Designing a minibinder against a LexA family protein

The target is a LexA family protein from Sphingomonadales, or possibly one domain of it.

Target sequence: MATILPIVGNLSSAVVCPTGYLPRYSPLAQRCSMSNRIRQLRDHQGLSRKALAEMAGTTANQLVKLENGDRRLSDHWAERLAGPLGVQPYELMLPEGVPQALRMVPMLGSVACGNWKEAVQVANRHVPTIFGGRNAFALEPDGDSMDKLLPQGGYIVVDPDQLALESGKAFVVMNGDGEATAKVYRADPPRLEPASNNPAHVAMLIGETPFTVIGRIVGVMSAV

The binder has 63 residues, with a helix and four strands.

Starting sequence: MFKEYTEDGKKIKYLEKVSKSSKEAIKKYAKEAKKLKDEGYEVYMFFKPIDDNRIRFYMIAVK

In silico complex, binder last:
Amino acid sequence: MATILPIVGNLSSAVVCPTGYLPRYSPLAQRCSMSNRIRQLRDHQGLSRKALAEMAGTTANQLVKLENGDRRLSDHWAERLAGPLGVQPYELMLPEGVPQALRMVPMLGSVACGNWKEAVQVANRHVPTIFGGRNAFALEPDGDSMDKLLPQGGYIVVDPDQLALESGKAFVVMNGDGEATAKVYRADPPRLEPASNNPAHVAMLIGETPFTVIGRIVGVMSAV
Amino acid sequence: MFKEYTEDGKKIKYLEKVSKSSKEAIKKYAKEAKKLKDEGYEVYMFFKPIDDNRIRFYMIAVK
Repeated sequence: MATILPIVGNLSSAVVCPTGYLPRYSPLAQRCSMSNRIRQLRDHQGLSRKALAEMAGTTANQLVKLENGDRRLSDHWAERLAGPLGVQPYELMLPEGVPQALRMVPMLGSVACGNWKEAVQVANRHVPTIFGGRNAFALEPDGDSMDKLLPQGGYIVVDPDQLALESGKAFVVMNGDGEATAKVYRADPPRLEPASNNPAHVAMLIGETPFTVIGRIVGVMSAV
Repeated sequence: MFKEYTEDGKKIKYLEKVSKSSKEAIKKYAKEAKKLKDEGYEVYMFFKPIDDNRIRFYMIAVK
């Protein structure tokens, strides 16, 4: 059966956990009617089939077959289409509403996520996620700075490989004080809006206040 | 309605919905989450923002 902890590990008590790593072939991608999110994500990006086909090195006719389910969305296709669509391959292989395999990612503090590559090596907490790529990590909100995203206890999932700002999407950014916050990027004018209902959190105009994009918020988990 | 399948000997149920907020989704499905926990499932609720007024909600139960 698939390896529970292919990168790290003591397998004794953790063997019963869902795999945190998706092998070349994901059972979740196969268990449904072959539905996938290519059309939805392409429409979101404002791309024609022709444009996406050119970017992915294929034809519009091939994309029609993939979008309609007449051709299986394999790992190979998912890898070719993910970049142009601004997502991870596993996001393409899941029909809307069908989760990826549940896996464990490191939990980081709001300061540590600025050096996340080093922080993940020594993280002592791990939490489950169904979102994000192989480098994804989790972050607990500090106070109410992210309460539009997570009004109760829980955590957000950050994908540090997704750094390109896209209007309407949420990101973790590092401010001048070295603390991470959640913001939503808006293009007109270019700005980072708070992900909080607390009016004390204010928008940041691009070019006026220094910040570092840590990664895209690809999902949240709430305790039940 | 929940979709069901088996992965690595584990039974998995999932549900996807669109909601106005995570608070509404949690409140609406708290009883179902408790029922699944009583049946022996580990239950997770995940959220993905759609826009300012909508979120996509996933409830995943693994047994």

The target site includes a strand from Val218 to Ser222 and the tail that follows it, the stretches from Gly97 to Leu102, Pro128 to Phe131 and Leu149 to Gln152, and the helical residues Asp43 and His44.

All structures and binding effects here come from computation, not measurement. Each candidate carries mutations in the binder and is compared with the incumbent, the best design so far. The first incumbent is the starting design, which the model cannot place on the target with confidence.

1. The first candidate changes tyrosine 14 to proline in the second strand, where no contacts can yet be assigned. Does predicted binding rise? No, it stays about flat, and the incumbent remains. Proline usually disrupts a strand, but with neither design reliably docked, there may be no interface to lose.

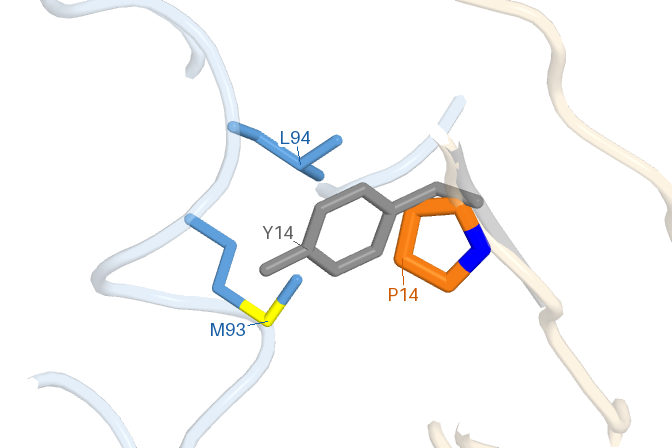
Tyrosine 14 to proline with target Met93 and Leu94; close-ups show the old side chain in gray, the new one in orange and target residues in blue. Dashes in these pictures mark polar contacts in a single prediction; the text counts only contacts that most of the models share.

2. Tyr58, in the fourth strand, also has no known partner. Which direction does predicted affinity move with tyrosine 58 to glutamate? Downward, so the mutation is dropped. An aromatic ring gives way to a negative charge, but the placement remains uncertain and no contacts explain the decline.

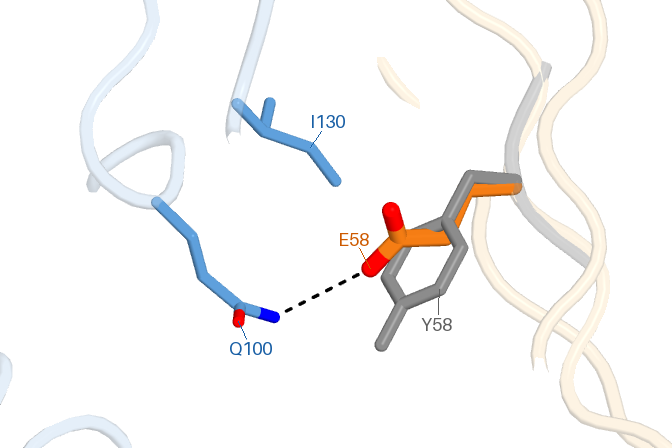
Tyrosine 58 to glutamate, with target Gln100 and Ile130.

3. If we introduce tyrosine 5 to arginine, tyrosine 44 to glycine and isoleucine 60 to leucine, all at strand positions without established contacts, should we expect improvement? No, expect a decline. This candidate also fails to dock convincingly. Losing two rings and putting glycine in a strand could weaken the sheet, though no single mutation can be blamed.

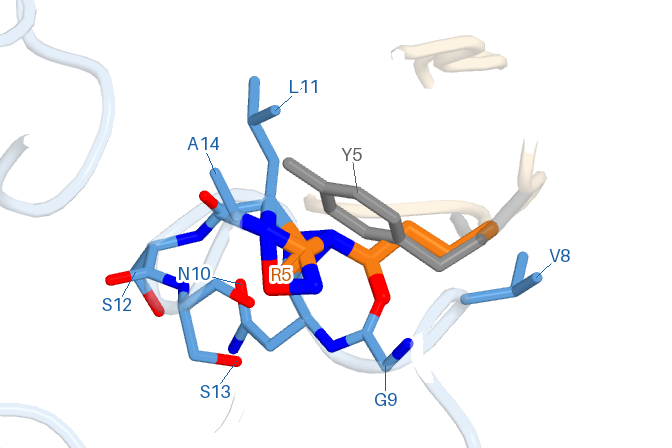
Tyrosine 5 to arginine, with the target stretch from Val8 to Ala14.

4. This candidate combines tyrosine 14 to tryptophan with two third-strand mutations, phenylalanine 46 to tyrosine and phenylalanine 47 to methionine. None of the old residues has a reliable contact. Is predicted binding left intact? No, it is impaired, and the starting design stays. Without a trustworthy complex, the cause is unclear.

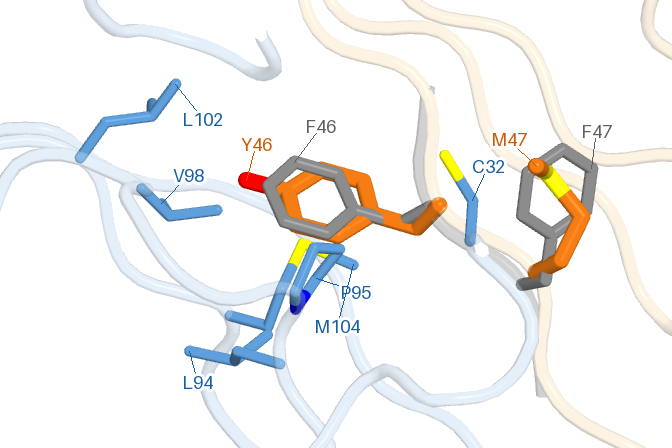
Phenylalanine 46 to tyrosine and phenylalanine 47 to methionine, with target residues including Leu94, Val98, Leu102 and Met104.

5. Met45 lies in the third strand, likewise without an assigned partner. How does methionine 45 to phenylalanine change predicted affinity? It raises it, giving a new incumbent with a definable position on the target. Phe45 rests against target Val224 and forms a backbone-to-backbone hydrogen bond with target Ser222. Methionine has the same backbone groups, so the ring probably helps indirectly, favoring strand geometry and covering the valine so that the strands can pair.

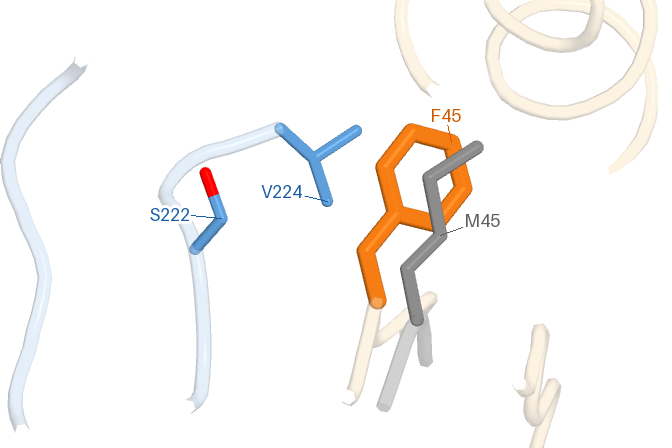
Methionine 45 to phenylalanine, with target Ser222 and Val224.

6. Asp8 sits in a binder loop and makes no lasting contact with the target. Can you tell whether aspartate 8 to tyrosine improves or worsens predicted binding? It worsens it greatly, and the candidate is set aside. The binder no longer docks reliably, which the contacts do not explain. Aspartate often stabilizes turns, so the damage may be internal.

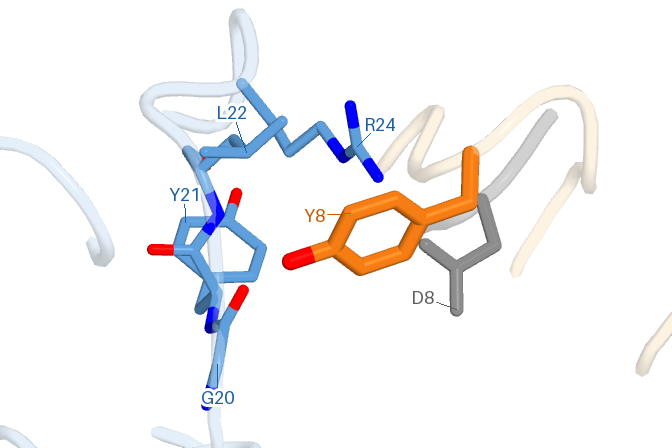
Aspartate 8 to tyrosine, with target Gly20, Tyr21, Leu22 and Arg24.

7. Determine whether predicted binding rises when the same loop residue, still without a steady partner, is changed from aspartate 8 to tryptophan. No, it falls steeply, the docking again becomes uncertain, and Asp8 stays. Both aromatic replacements fit the idea that this loop needs a small polar residue.

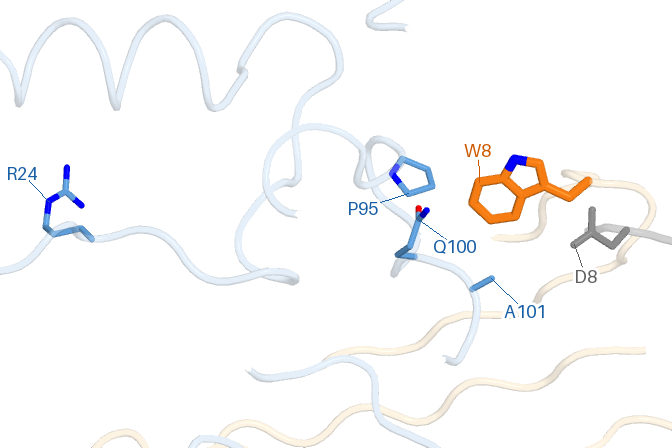
Aspartate 8 to tryptophan, with target Arg24, Pro95, Gln100 and Ala101.

8. The binder's helical Ser22 grazes target Pro151, its Phe45 engages target Ser222 and Val224, and its loop residue Asp52 forms a salt bridge with target Arg186. Which way does predicted affinity move with serine 22 to aspartate, phenylalanine 45 to glycine and aspartate 52 to glutamate? Sharply downward, leaving no dependable complex, so the incumbent holds. Glycine is the natural suspect, since it removes the ring and loosens the pairing strand, but the other mutations may contribute.

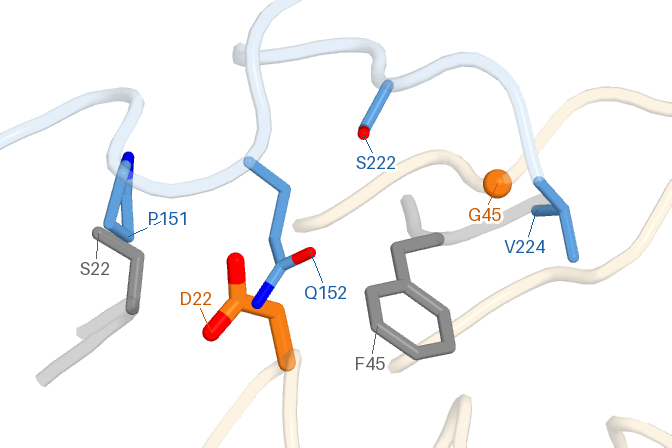
Phenylalanine 45 to glycine and serine 22 to aspartate, with target Pro151, Gln152, Ser222 and Val224.

9. Ile26, on the binder's helix, leans against target Gln152. If we introduce isoleucine 26 to lysine, should we expect improvement? Yes, a large one is expected, and this becomes the incumbent. Lys26 lies along target Ser222 and hydrogen bonds to it and to the backbone of Ala223. Its long chain and amino tip probably satisfy polar groups that isoleucine cannot. The binder also shifts: its Lys48 bonds to the backbone of target His44, its Tyr58 meets that histidine, and its Ile60 reaches target Leu102. Binder Lys37 loses a hydrogen bond to the backbone of target Val224.

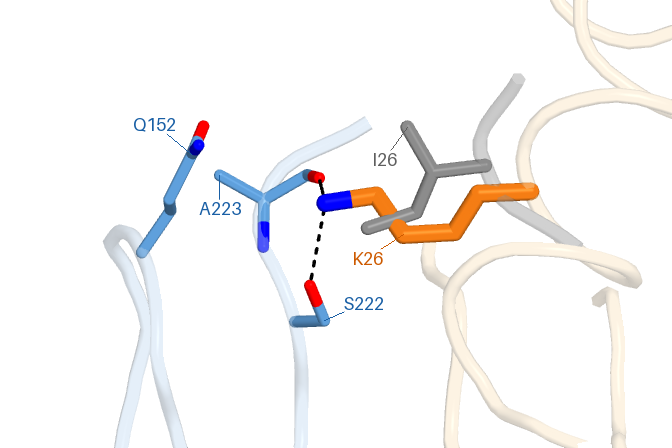
Isoleucine 26 to lysine, with target Gln152, Ser222 and Ala223.

10. Tyr44, in the third strand, nestles against target Pro128 and Met221. Does tyrosine 44 to arginine leave predicted binding intact? No, it impairs it severely, and the mutation is discarded. The model can no longer place the binder with confidence. These nonpolar partners probably suit a ring and offer nothing to offset a partly buried charge.

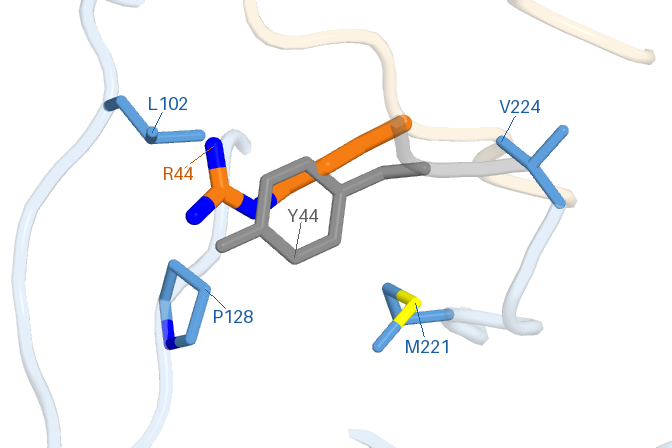
Tyrosine 44 to arginine, with target Leu102, Pro128, Met221 and Val224.

11. Binder Tyr58 now covers target His44, Ile130 and Phe131. How does tyrosine 58 to arginine change predicted affinity? It lowers it greatly, no reliable placement survives, and tyrosine stays. Glutamate also fared worse here, before there was a defined interface. Together they suggest that the ring serves this largely hydrophobic patch, or the binder's own sheet, better than either charge.

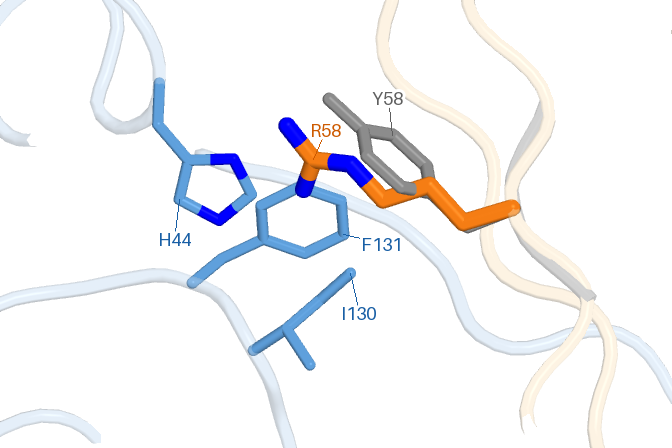
Tyrosine 58 to arginine, with target His44, Ile130 and Phe131.

12. Binder Phe46 fits among target Leu102, Pro128, Thr129, Ile130, Phe131 and Met221. Does phenylalanine 46 to tryptophan improve or worsen predicted binding? It worsens it greatly, so the incumbent stands. Trp46 reaches target Val157, Gly219 and Val220 but leaves Leu102 and Pro128, and the binder moves. Its Lys37 regains the bond to target Val224 and its Tyr58 finds target Pro99, but its Lys48 and Tyr58 both lose target His44, and its Phe47 slips off target Ser222. The larger ring seems to fit only by displacing the surrounding interface.

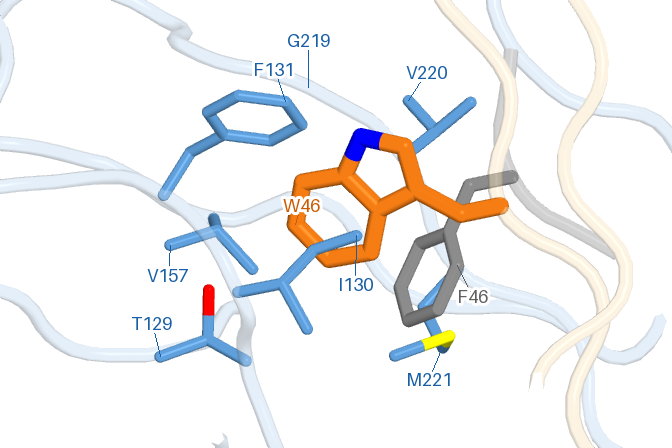
Phenylalanine 46 to tryptophan, with target Thr129, Ile130, Phe131, Val157 and Gly219 to Met221.

13. Glu7, in the first strand, only brushes target Ala101 and Leu102. Determine whether predicted binding rises after glutamate 7 to glutamine. Yes, it rises, and the mutation is carried forward. Gln7 settles against Ala101 and hydrogen bonds to the backbone of Leu102. The neutral amide is probably easier to bury beside nonpolar residues, and unlike a carboxylate it can donate a hydrogen bond.

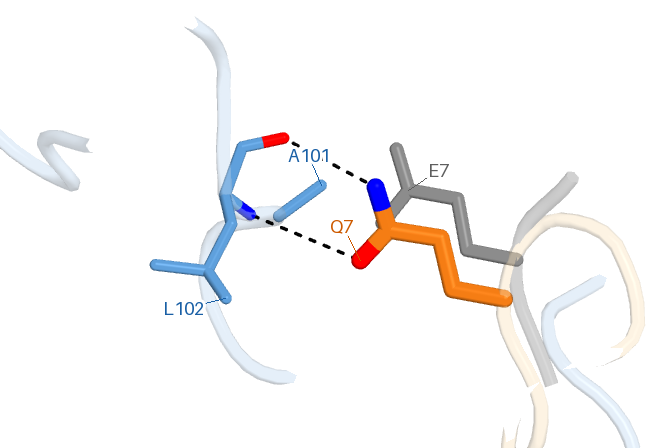
Glutamate 7 to glutamine, with target Ala101 and Leu102.

14. Binder Tyr14 rests on target Pro99, binder Ser22 skims target Pro151, and binder Tyr44 touches target Pro128. Which direction does predicted affinity move with tyrosine 14 to arginine, serine 22 to isoleucine and tyrosine 44 to phenylalanine? Upward, and all three join the incumbent. Arg14 keeps Pro99 and adds a hydrogen bond to the backbone of target Gln100, Ile22 packs more fully against Pro151, and Phe44 keeps Pro128. The added bond and the more nonpolar surfaces could each help, but their shares cannot be separated.

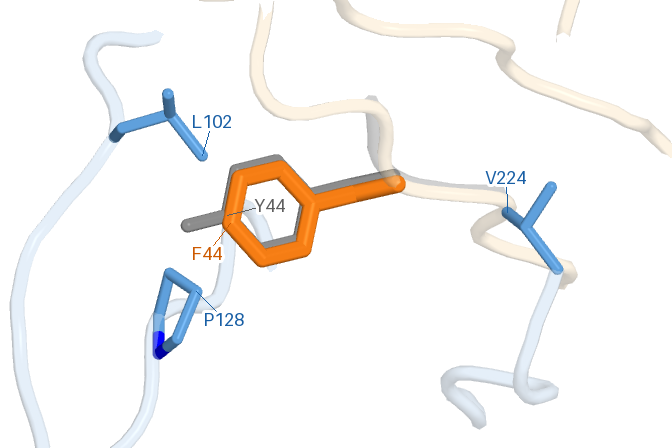
Tyrosine 44 to phenylalanine, with target Leu102, Pro128 and Val224.

15. Binder Phe45 still pairs with target Ser222 and covers Val224. If we introduce phenylalanine 45 to tyrosine, should we expect improvement? No, expect no meaningful change, so phenylalanine stays. Tyr45 preserves both contacts, suggesting that the ring matters and the hydroxyl is merely tolerated. Binder Gln7 gains packing against target Leu102, and binder Lys48 a bond to the backbone of target Asp43, without evident benefit.

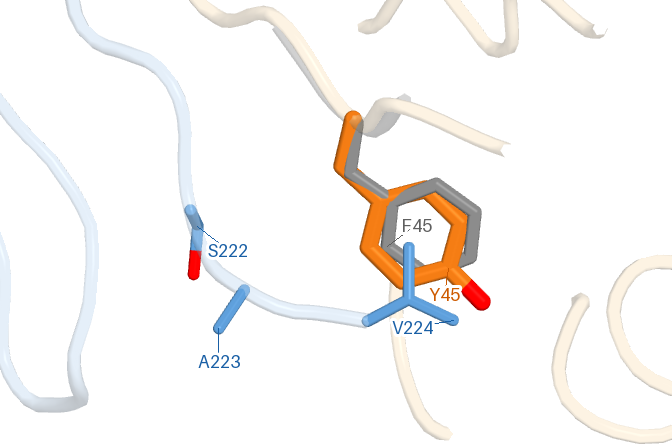
Phenylalanine 45 to tyrosine, with target Ser222, Ala223 and Val224.

16. Lys17, in the second strand, has no persistent target contact. Does lysine 17 to aspartate leave predicted binding intact? Yes, essentially untouched, and the incumbent is retained. Asp17 finds no partner either, so the reversed charge probably faces solvent.

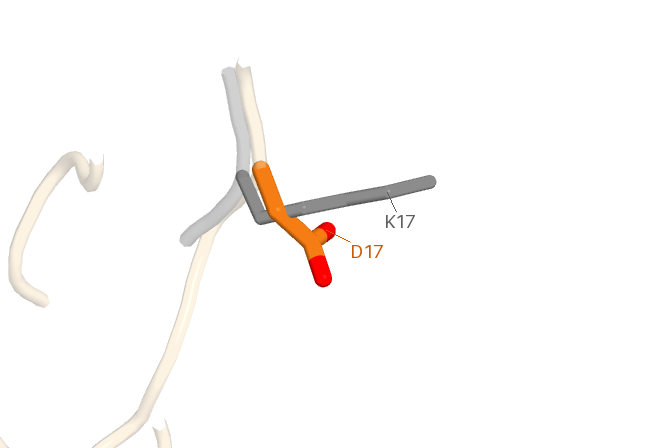
Lysine 17 to aspartate, with no target residue near enough to draw.

The best design overall is candidate 14, carrying Gln7, Arg14, Ile22, Lys26, Phe44 and Phe45. It is predicted to bind far better than the start, with a confidently modelled interface.

Final sequence: MFKEYTQDGKKIKRLEKVSKSIKEAKKKYAKEAKKLKDEGYEVFFFFKPIDDNRIRFYMIAVK

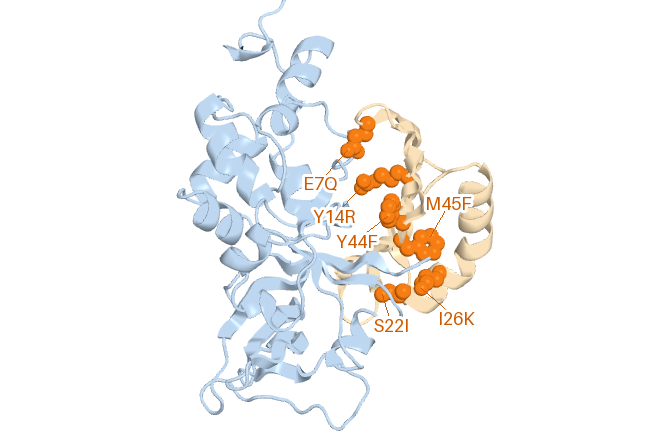
The final complex, with the target in pale blue, the binder in pale orange and the mutated side chains as orange spheres.

The predictions favor a binder whose third strand pairs with the target's, joining binder Phe45 to target Ser222 and binder Phe47 to target Val220 through their backbones. Aromatic side chains carry this core: phenylalanine or tyrosine at 45 over target Val224, a ring at 44 against target Pro128, phenylalanine at 46 in the hydrophobic pocket, and tyrosine at 58 across target His44, Ile130 and Phe131.

Around the core, they favor hydrogen bond donors that reach the target's backbone, especially Lys26 at target Ala223 and Gln7 at target Leu102. Arg14 and Ile22 are supported only as part of a combination. They disfavor arginine at binder position 44, either tested charge at 58, tryptophan at 46, and bulky aromatics in place of Asp8, even though that residue has no steady contact with the target.